Improving a minibinder against a WD40 repeat domain-containing protein

The target is a WD40 repeat domain-containing protein from the Terrabacteria group.

Target sequence: MSKTFILDLATNQRVALFNPRQQNWNTHFAWSEDGVYVLGKTAVGRATVDALQMNNHRIVKSRFLWVAAGWHPPADV

Starting binder sequence: SKEKRVLKKIRKGVKKLVKKDGTEASKELLEVAEKAKSPQEFIQPSSPYVKELGDDLIKIVNKAIEEVAN

Here is the predicted structure of the unmutated complex.
Amino acid sequence: MSKTFILDLATNQRVALFNPRQQNWNTHFAWSEDGVYVLGKTAVGRATVDALQMNNHRIVKSRFLWVAAGWHPPADV
Amino acid sequence: SKEKRVLKKIRKGVKKLVKKDGTEASKELLEVAEKAKSPQEFIQPSSPYVKELGDDLIKIVNKAIEEVAN
């Protein structure tokens, strides 16, 4: 994935997109309490959620069903 | 266990996706699938791929769950 800079609207910072090969998911994201939304914890995380459409309606609906069936989210240690 | 069977079917589905499309995103998703120890551990690190592979990701997970439930 090429390095791309995007704008975090919460802080008005220009940031690189999250790189799943080099960066830790839990540093930049969290699950909402019900597990259906990805929440950005950092400028990178917030900008990436928007740029990669990580909460579009199709995936949110699917996460809801997966949570209800017990296949999501992962257990925290 | 049901979790191991679901995960095995997720991996199979992602391997098929790599063969069909061969995109860098699909190959990266296969790495996620092979590293995961459970279906739950697959879904979290797969989340950055939703824009590019979301419909395929949903189909793969749903099919794996459905086939194991039946």

All structures here are models, and the effects on binding estimated from them have not been tested by experiment.

1. Problem: Binder Q44 hydrogen-bonds to target W25 and W31 and rests against P74, while binder I58 touches target R58, I59, S62 and W66. What do Q44→I and I58→Q do together? Solution: Predicted binding is far weaker, and the starting design stays. No reliable bound arrangement emerges. Isoleucine cannot make side-chain hydrogen bonds, and glutamine puts a polar group into a largely nonpolar contact, so either edit could be responsible.

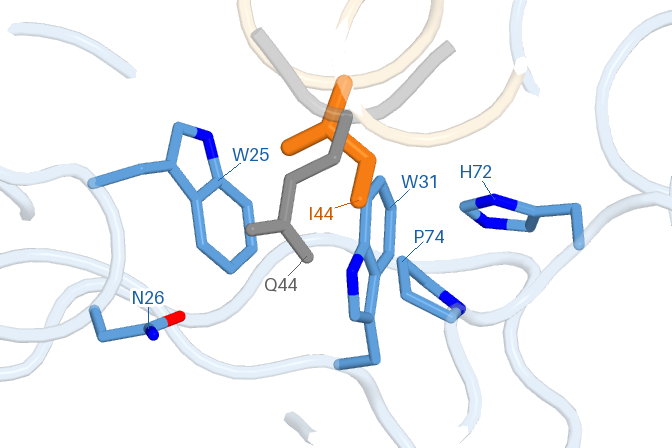
Q44→I is shown near target W25, W31 and P74, with the old side chain gray, the new one orange and target residues blue. Dashes in these pictures mark polar contacts in a single prediction; some don't hold up in repeat predictions, and the text doesn't count them.

2. Problem: Binder D55, in helix 4, forms a salt bridge with target R58. How does D55→A fare? Solution: The variant ranks far lower and cannot be placed on the target with confidence. Alanine probably leaves the arginine without a polar partner.

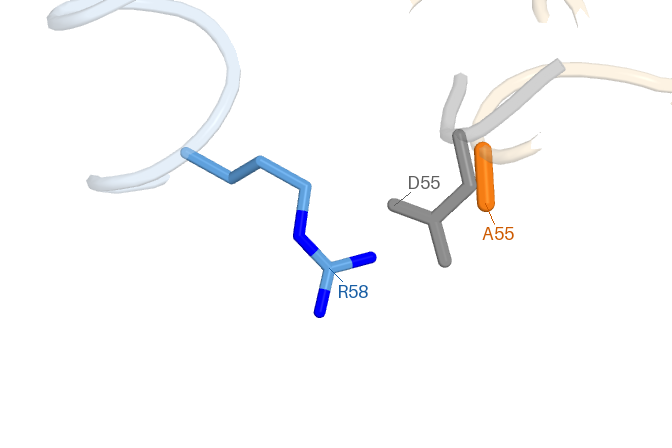
D55→A is shown beside target R58.

3. Problem: Binder V61, also in helix 4, lies against target W66. What follows from V61→A? Solution: Computed binding goes down sharply, and the binder's placement becomes uncertain. Alanine is likely too short to cover the tryptophan ring as valine does.

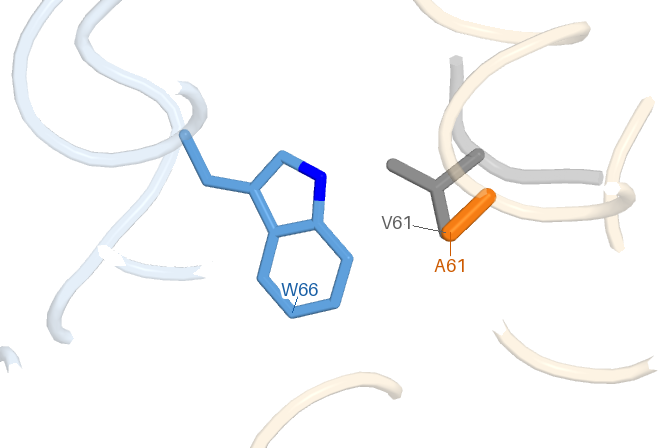
V61→A appears next to target W66.

4. Problem: Binder P39 in helix 3 touches target W71, and binder Y49 in the following loop touches target P20. What happens with P39→L and Y49→L? Solution: Predicted binding is weaker. L39 still meets W71, but L49 has no lasting target contact. Despite new contacts elsewhere, binder E3 loses target W71, and binder E24 and E28 lose target R21. The binder may sit less favorably, though neither edit can be singled out.

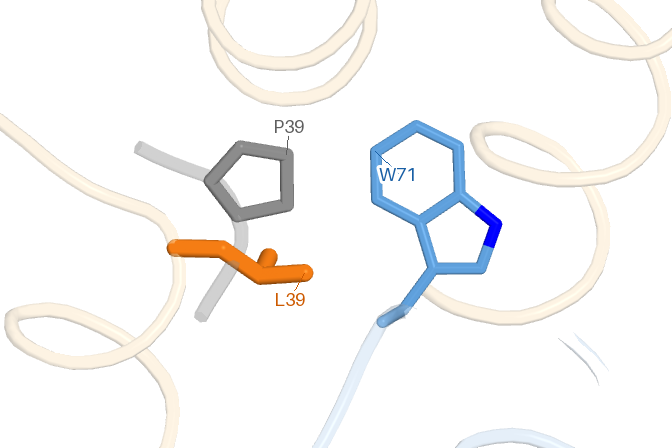
P39→L is drawn with target W71.

5. Problem: V61→W puts a large aromatic side chain where the binder's valine meets target W66. How does it compare? Solution: It ranks lower. W61 touches target I59 instead of W66, and binder Q40 loses its hydrogen bond to the backbone of target G70. Other contacts form, but the ring seems too bulky to preserve the original fit.

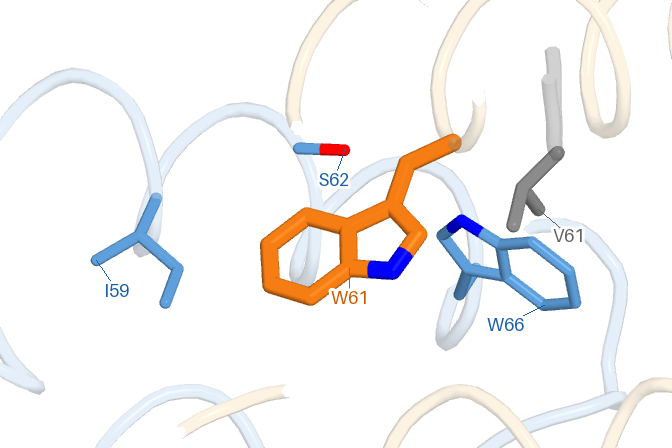
V61→W is shown among target I59, S62 and W66.

6. Problem: Binder S47 hydrogen-bonds to target W25, and binder Y49 leans on target P20. What is the effect of S47→T with Y49→K? Solution: Computed binding drops steeply, with no dependable model of the complex. Threonine's extra methyl may crowd the hydrogen bond, or lysine may suit the nonpolar surface poorly. The starting sequence is still the best design so far.

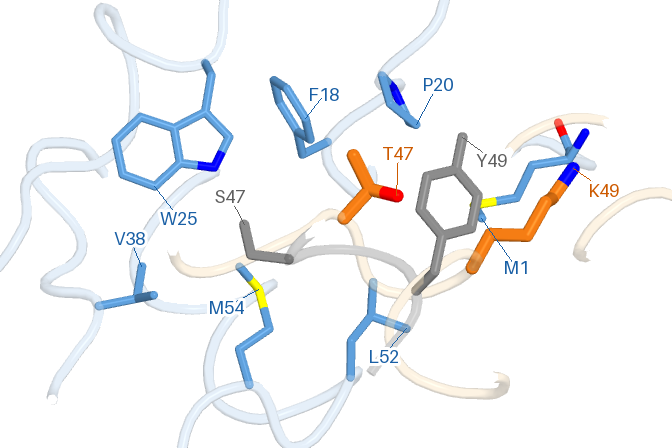
S47→T and Y49→K are overlaid on the earlier design's pose, near target F18, P20, W25 and M54.

7. Problem: Binder E28 in helix 2 rests against target R21, and binder loop residue P48 against target F18 and P20. What do E28→D and P48→V bring? Solution: Predicted binding is stronger, and both edits carry forward. D28 forms a salt bridge with R21 as binder E31 loses its own, while V48 keeps F18 and P20. Valine may suit this hydrophobic patch or free the loop from proline's constraint, but this variant alone cannot assign the credit.

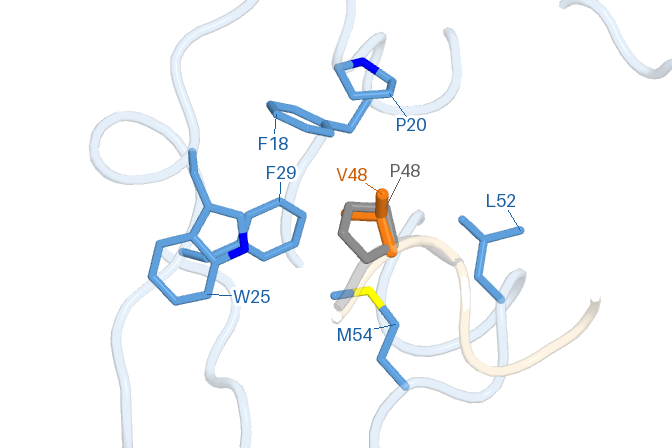
P48→V is shown with target F18, P20, F29 and M54.

8. Problem: In the best design so far, binder E24 only grazes target R21. Where does E24→D rank? Solution: It ranks about the same and is not kept. The shorter D24 makes no persistent contact, suggesting that this position contributes little.

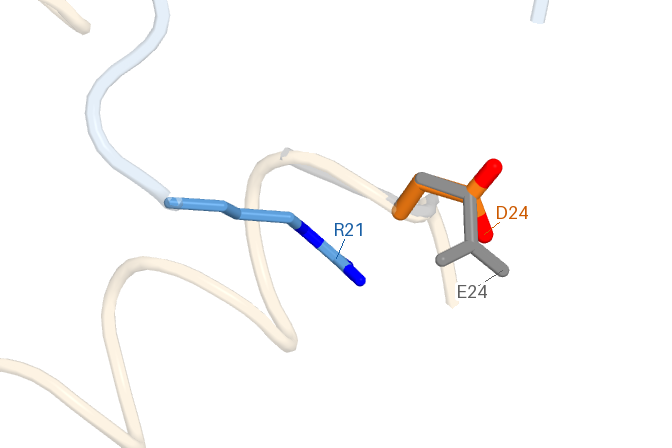
E24→D appears with target R21.

9. Problem: Binder V48 touches target F18 and P20, while binder K51 touches target L52 and hydrogen-bonds to the backbone of target A51. What comes of V48→A and K51→I? Solution: Predicted binding is much weaker, and no trustworthy complex emerges. Alanine offers less hydrophobic surface and isoleucine lacks lysine's hydrogen-bonding tip, so either or both may matter.

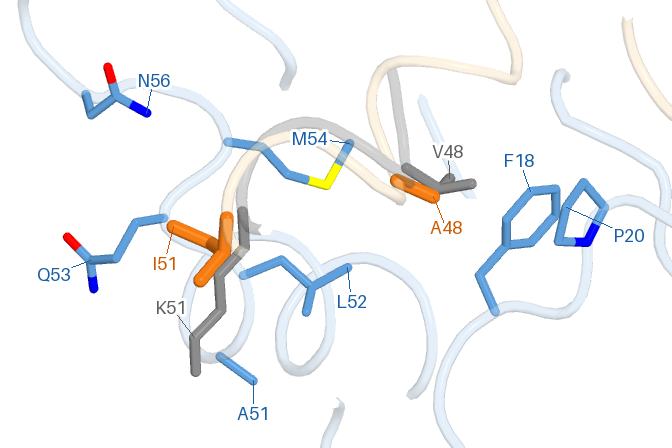
V48→A and K51→I are drawn near target F18, P20, A51 and L52.

10. Problem: Binder E3 in helix 1 lies against target W71, and binder D55 pairs with the charge of target R58. How do E3→K and D55→N affect the design? Solution: Computed binding is essentially unchanged, and neither edit is kept. K3 still touches W71, and N55 both hydrogen-bonds to R58 and rests against it. Unless the edits offset each other, a neutral polar partner seems sufficient for R58, whereas alanine in variant 2 is not.

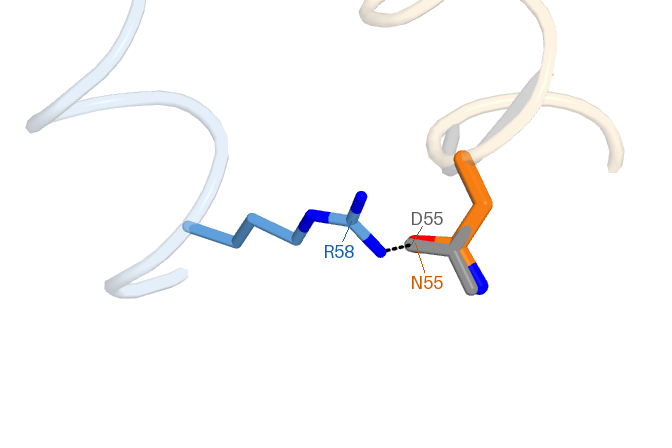
D55→N is shown beside target R58.

11. Problem: Binder A69, near the end of helix 4, has no consistent contact with the target. What does A69→E do? Solution: Computed binding goes up, making this the best design so far. E69 hydrogen-bonds to target W71 and lies against it, and binder Q44 gains a hydrogen bond to target N26. Glutamate probably helps because it is long enough to reach the tryptophan and can accept a bond from its ring NH.

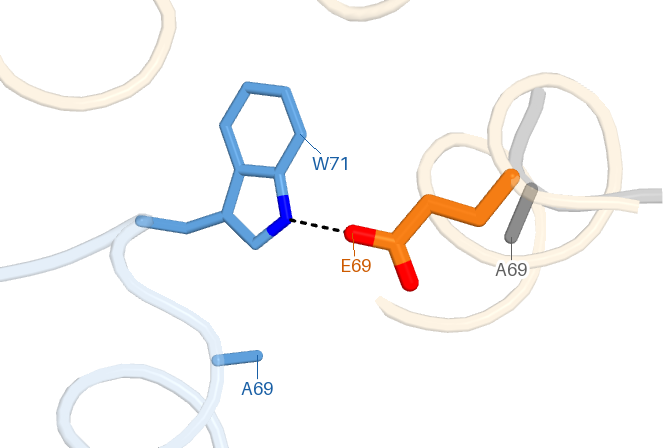
Binder A69→E is shown with target A69 and W71.

12. Problem: Binder E3 touches target W71, and binder Q40 spans target W71, P73 and P74. How does E3→K with Q40→H fare? Solution: The variant ranks lower. K3 keeps W71, while H40 loses it and hydrogen-bonds to target H72; binder Q44 also loses P74. Since E3→K appears without net cost in variant 10, the rigid histidine ring is the likelier cause, though it is not tested alone.

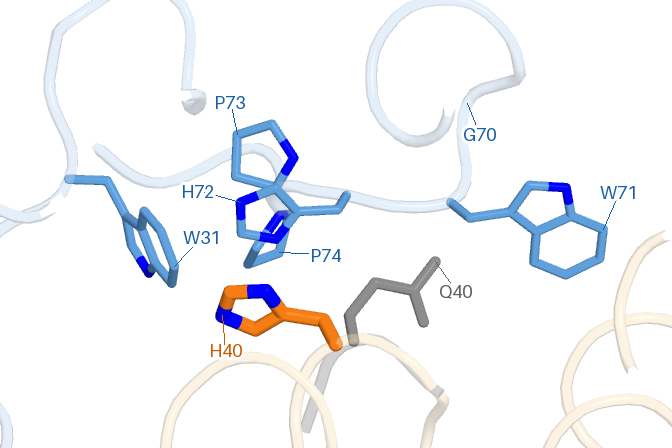
Q40→H appears among target W71, H72, P73 and P74.

13. Problem: Binder D28 has a salt bridge with target R21, and binder P45 in helix 3 just brushes target W25. What results from D28→E and P45→A? Solution: The variant ranks higher, and both edits carry forward. E28 hardly reaches R21, binder E31 resumes its salt bridge there, and binder V48 gains target F29. A45 has no stable target contact, so any benefit is probably indirect, perhaps because alanine suits a helix better than proline does.

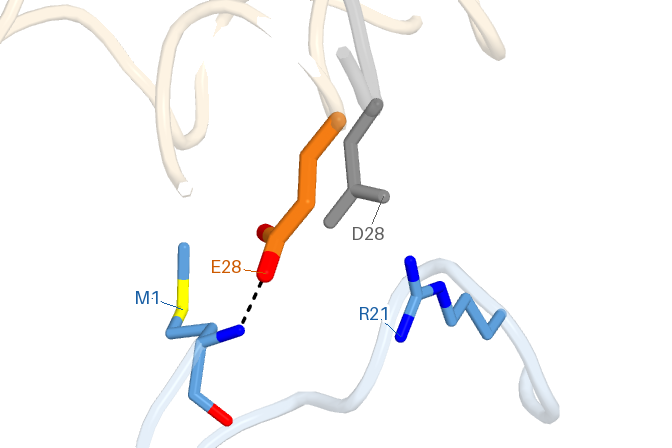
D28→E is drawn with target M1 and R21.

14. Problem: Binder V48 now nestles among target F18, P20, F29 and M54, and binder K51 lies along target L52 and Q53. What happens with V48→A and K51→E? Solution: Computed binding goes down. E51 keeps lysine's neighbors, but A48 retains only P20. Lost hydrophobic packing at position 48 is the likely reason, although the charge reversal could contribute.

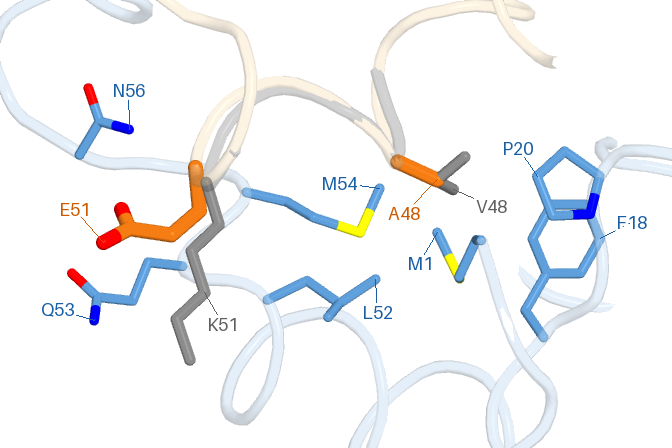
V48→A and K51→E are shown near target F18, P20, L52, Q53 and M54.

15. Problem: Binder V48 occupies that same patch, and binder I65 in helix 4 rests on target W71. How does V48→A do alongside I65→R? Solution: Predicted binding is far weaker. A48 again holds only target P20, while R65 still touches W71. Beyond the lost packing, a flexible charged side chain may replace isoleucine poorly, though the contacts do not explain why the drop exceeds that of variant 14.

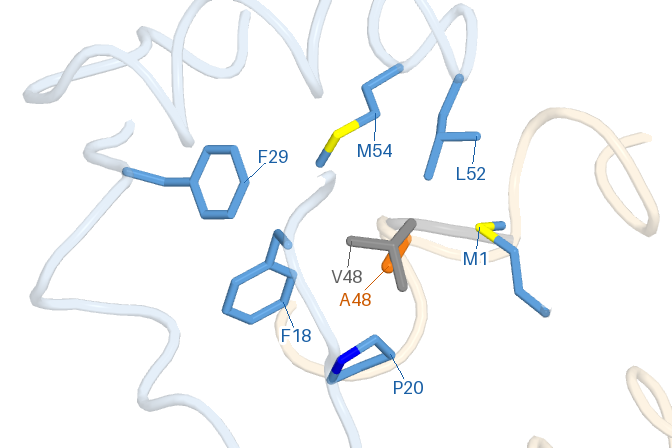
V48→A appears with target F18, P20, F29 and M54.

16. Problem: Binder E28 makes only marginal contact with target R21. What does E28→D do by itself? Solution: Computed binding holds level, so E28 stays. D28 regains the salt bridge with R21 to no evident advantage. This points to P48→V in variant 7 and P45→A in variant 13 as the likely sources of those gains.

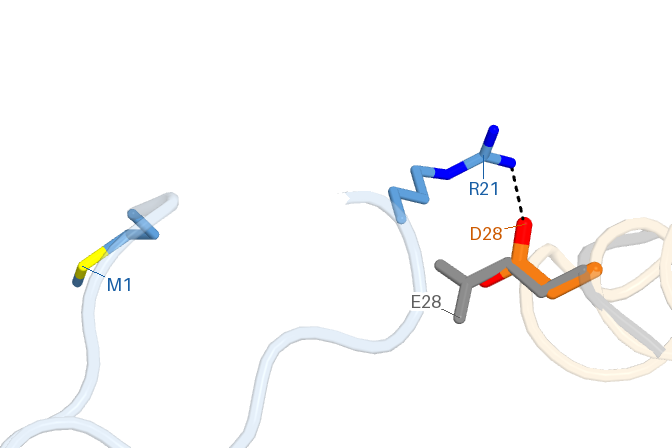
E28→D is shown with target M1 and R21.

17. Problem: Binder E3 and V6 both meet target W71 from helix 1. What is the effect of E3→I with V6→A? Solution: The pair ranks lower. A6 still touches W71, but I3 scarcely does. Helix 1 probably covers the ring less well, and added contacts with it from binder V68 and E69 apparently do not compensate. The two edits' shares remain unknown.

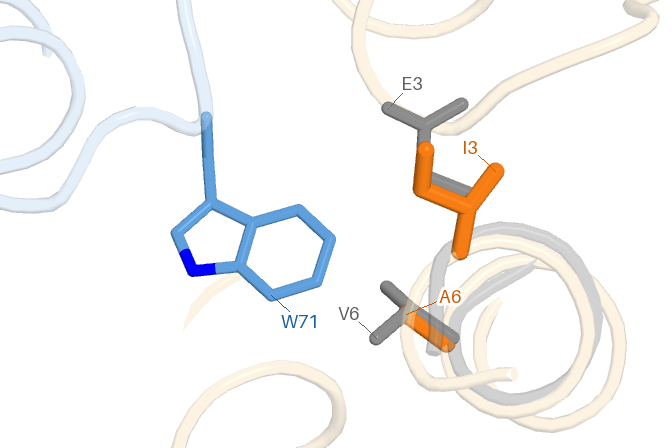
V6→A and E3→I are drawn beside target W71.

18. Problem: Binder Q44 hydrogen-bonds to target W31 and, through its backbone, to target W25, which also bonds to binder S47. What do Q44→M and S47→M produce? Solution: Predicted binding weakens. M44 keeps the backbone bond and packing and adds target V77, while M47 reaches target W31, I59 and R63. However, the side-chain hydrogen bonds vanish and binder V48 loses target F29. Extra nonpolar contact seems unable to repay these losses.

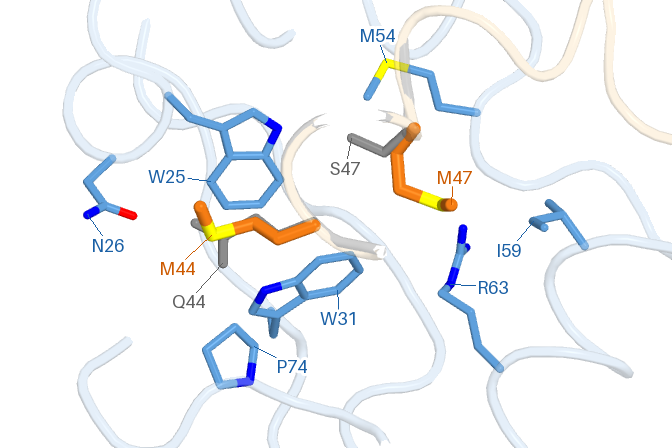
Q44→M and S47→M are shown among target W25, W31, I59, R63 and P74.

19. Problem: Binder E31 forms a salt bridge with target R21, and binder K51 touches target L52 and Q53. Where do E31→Y and K51→E leave the design? Solution: It ranks about the same, and neither edit is kept. Y31 lies against R21 while binder E28 takes over the salt bridge, and E51 keeps Q53 and hydrogen-bonds to target N56. Binder V48 loses target P20 and F29, so gains and losses may balance.

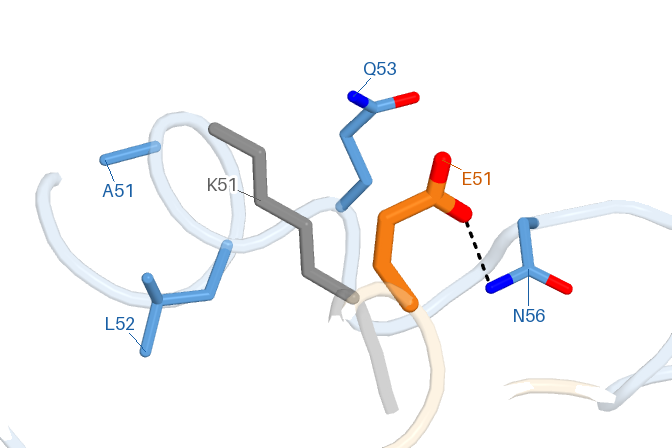
K51→E appears near target A51, L52, Q53 and N56.

The best design overall is variant 13, which differs from the start by P45→A, P48→V and A69→E. It ranks far higher than the starting design, and its interface is predicted with confidence.

Final binder sequence: SKEKRVLKKIRKGVKKLVKKDGTEASKELLEVAEKAKSPQEFIQASSVYVKELGDDLIKIVNKAIEEVEN

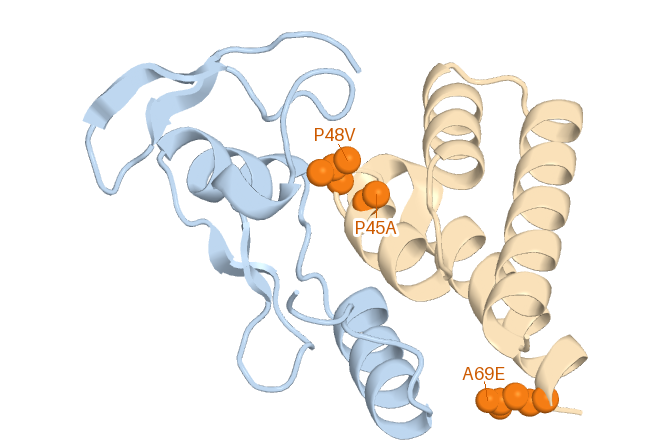
The whole final complex is shown with the target pale blue, the binder pale orange and the side chains that differ from the start as orange spheres.

The predictions favor a binder that fits closely around the target's aromatic residues. Valine suits binder position 48, against target F18, P20, F29 and M54, and position 61, against target W66, where both alanine and tryptophan rank lower. Target W71 is best surrounded by binder E3, V6, P39, Q40 and I65, with a glutamate at position 69 supplying a hydrogen bond. Paired edits also suggest keeping a hydrophobic side chain at binder position 58 and using alanine in place of proline at 45.

Among polar contacts, the predictions favor binder Q44 and S47 as hydrogen-bonding partners for target W31 and W25, and aspartate, or apparently asparagine, at binder position 55 facing target R58. Binder positions 24, 28 and 31, near target R21, seem more forgiving. The edits to avoid are those that shrink well-fitted hydrophobic side chains, force bulk into position 61, or trade the polar partners of target W25, W31 and R58 for nonpolar ones.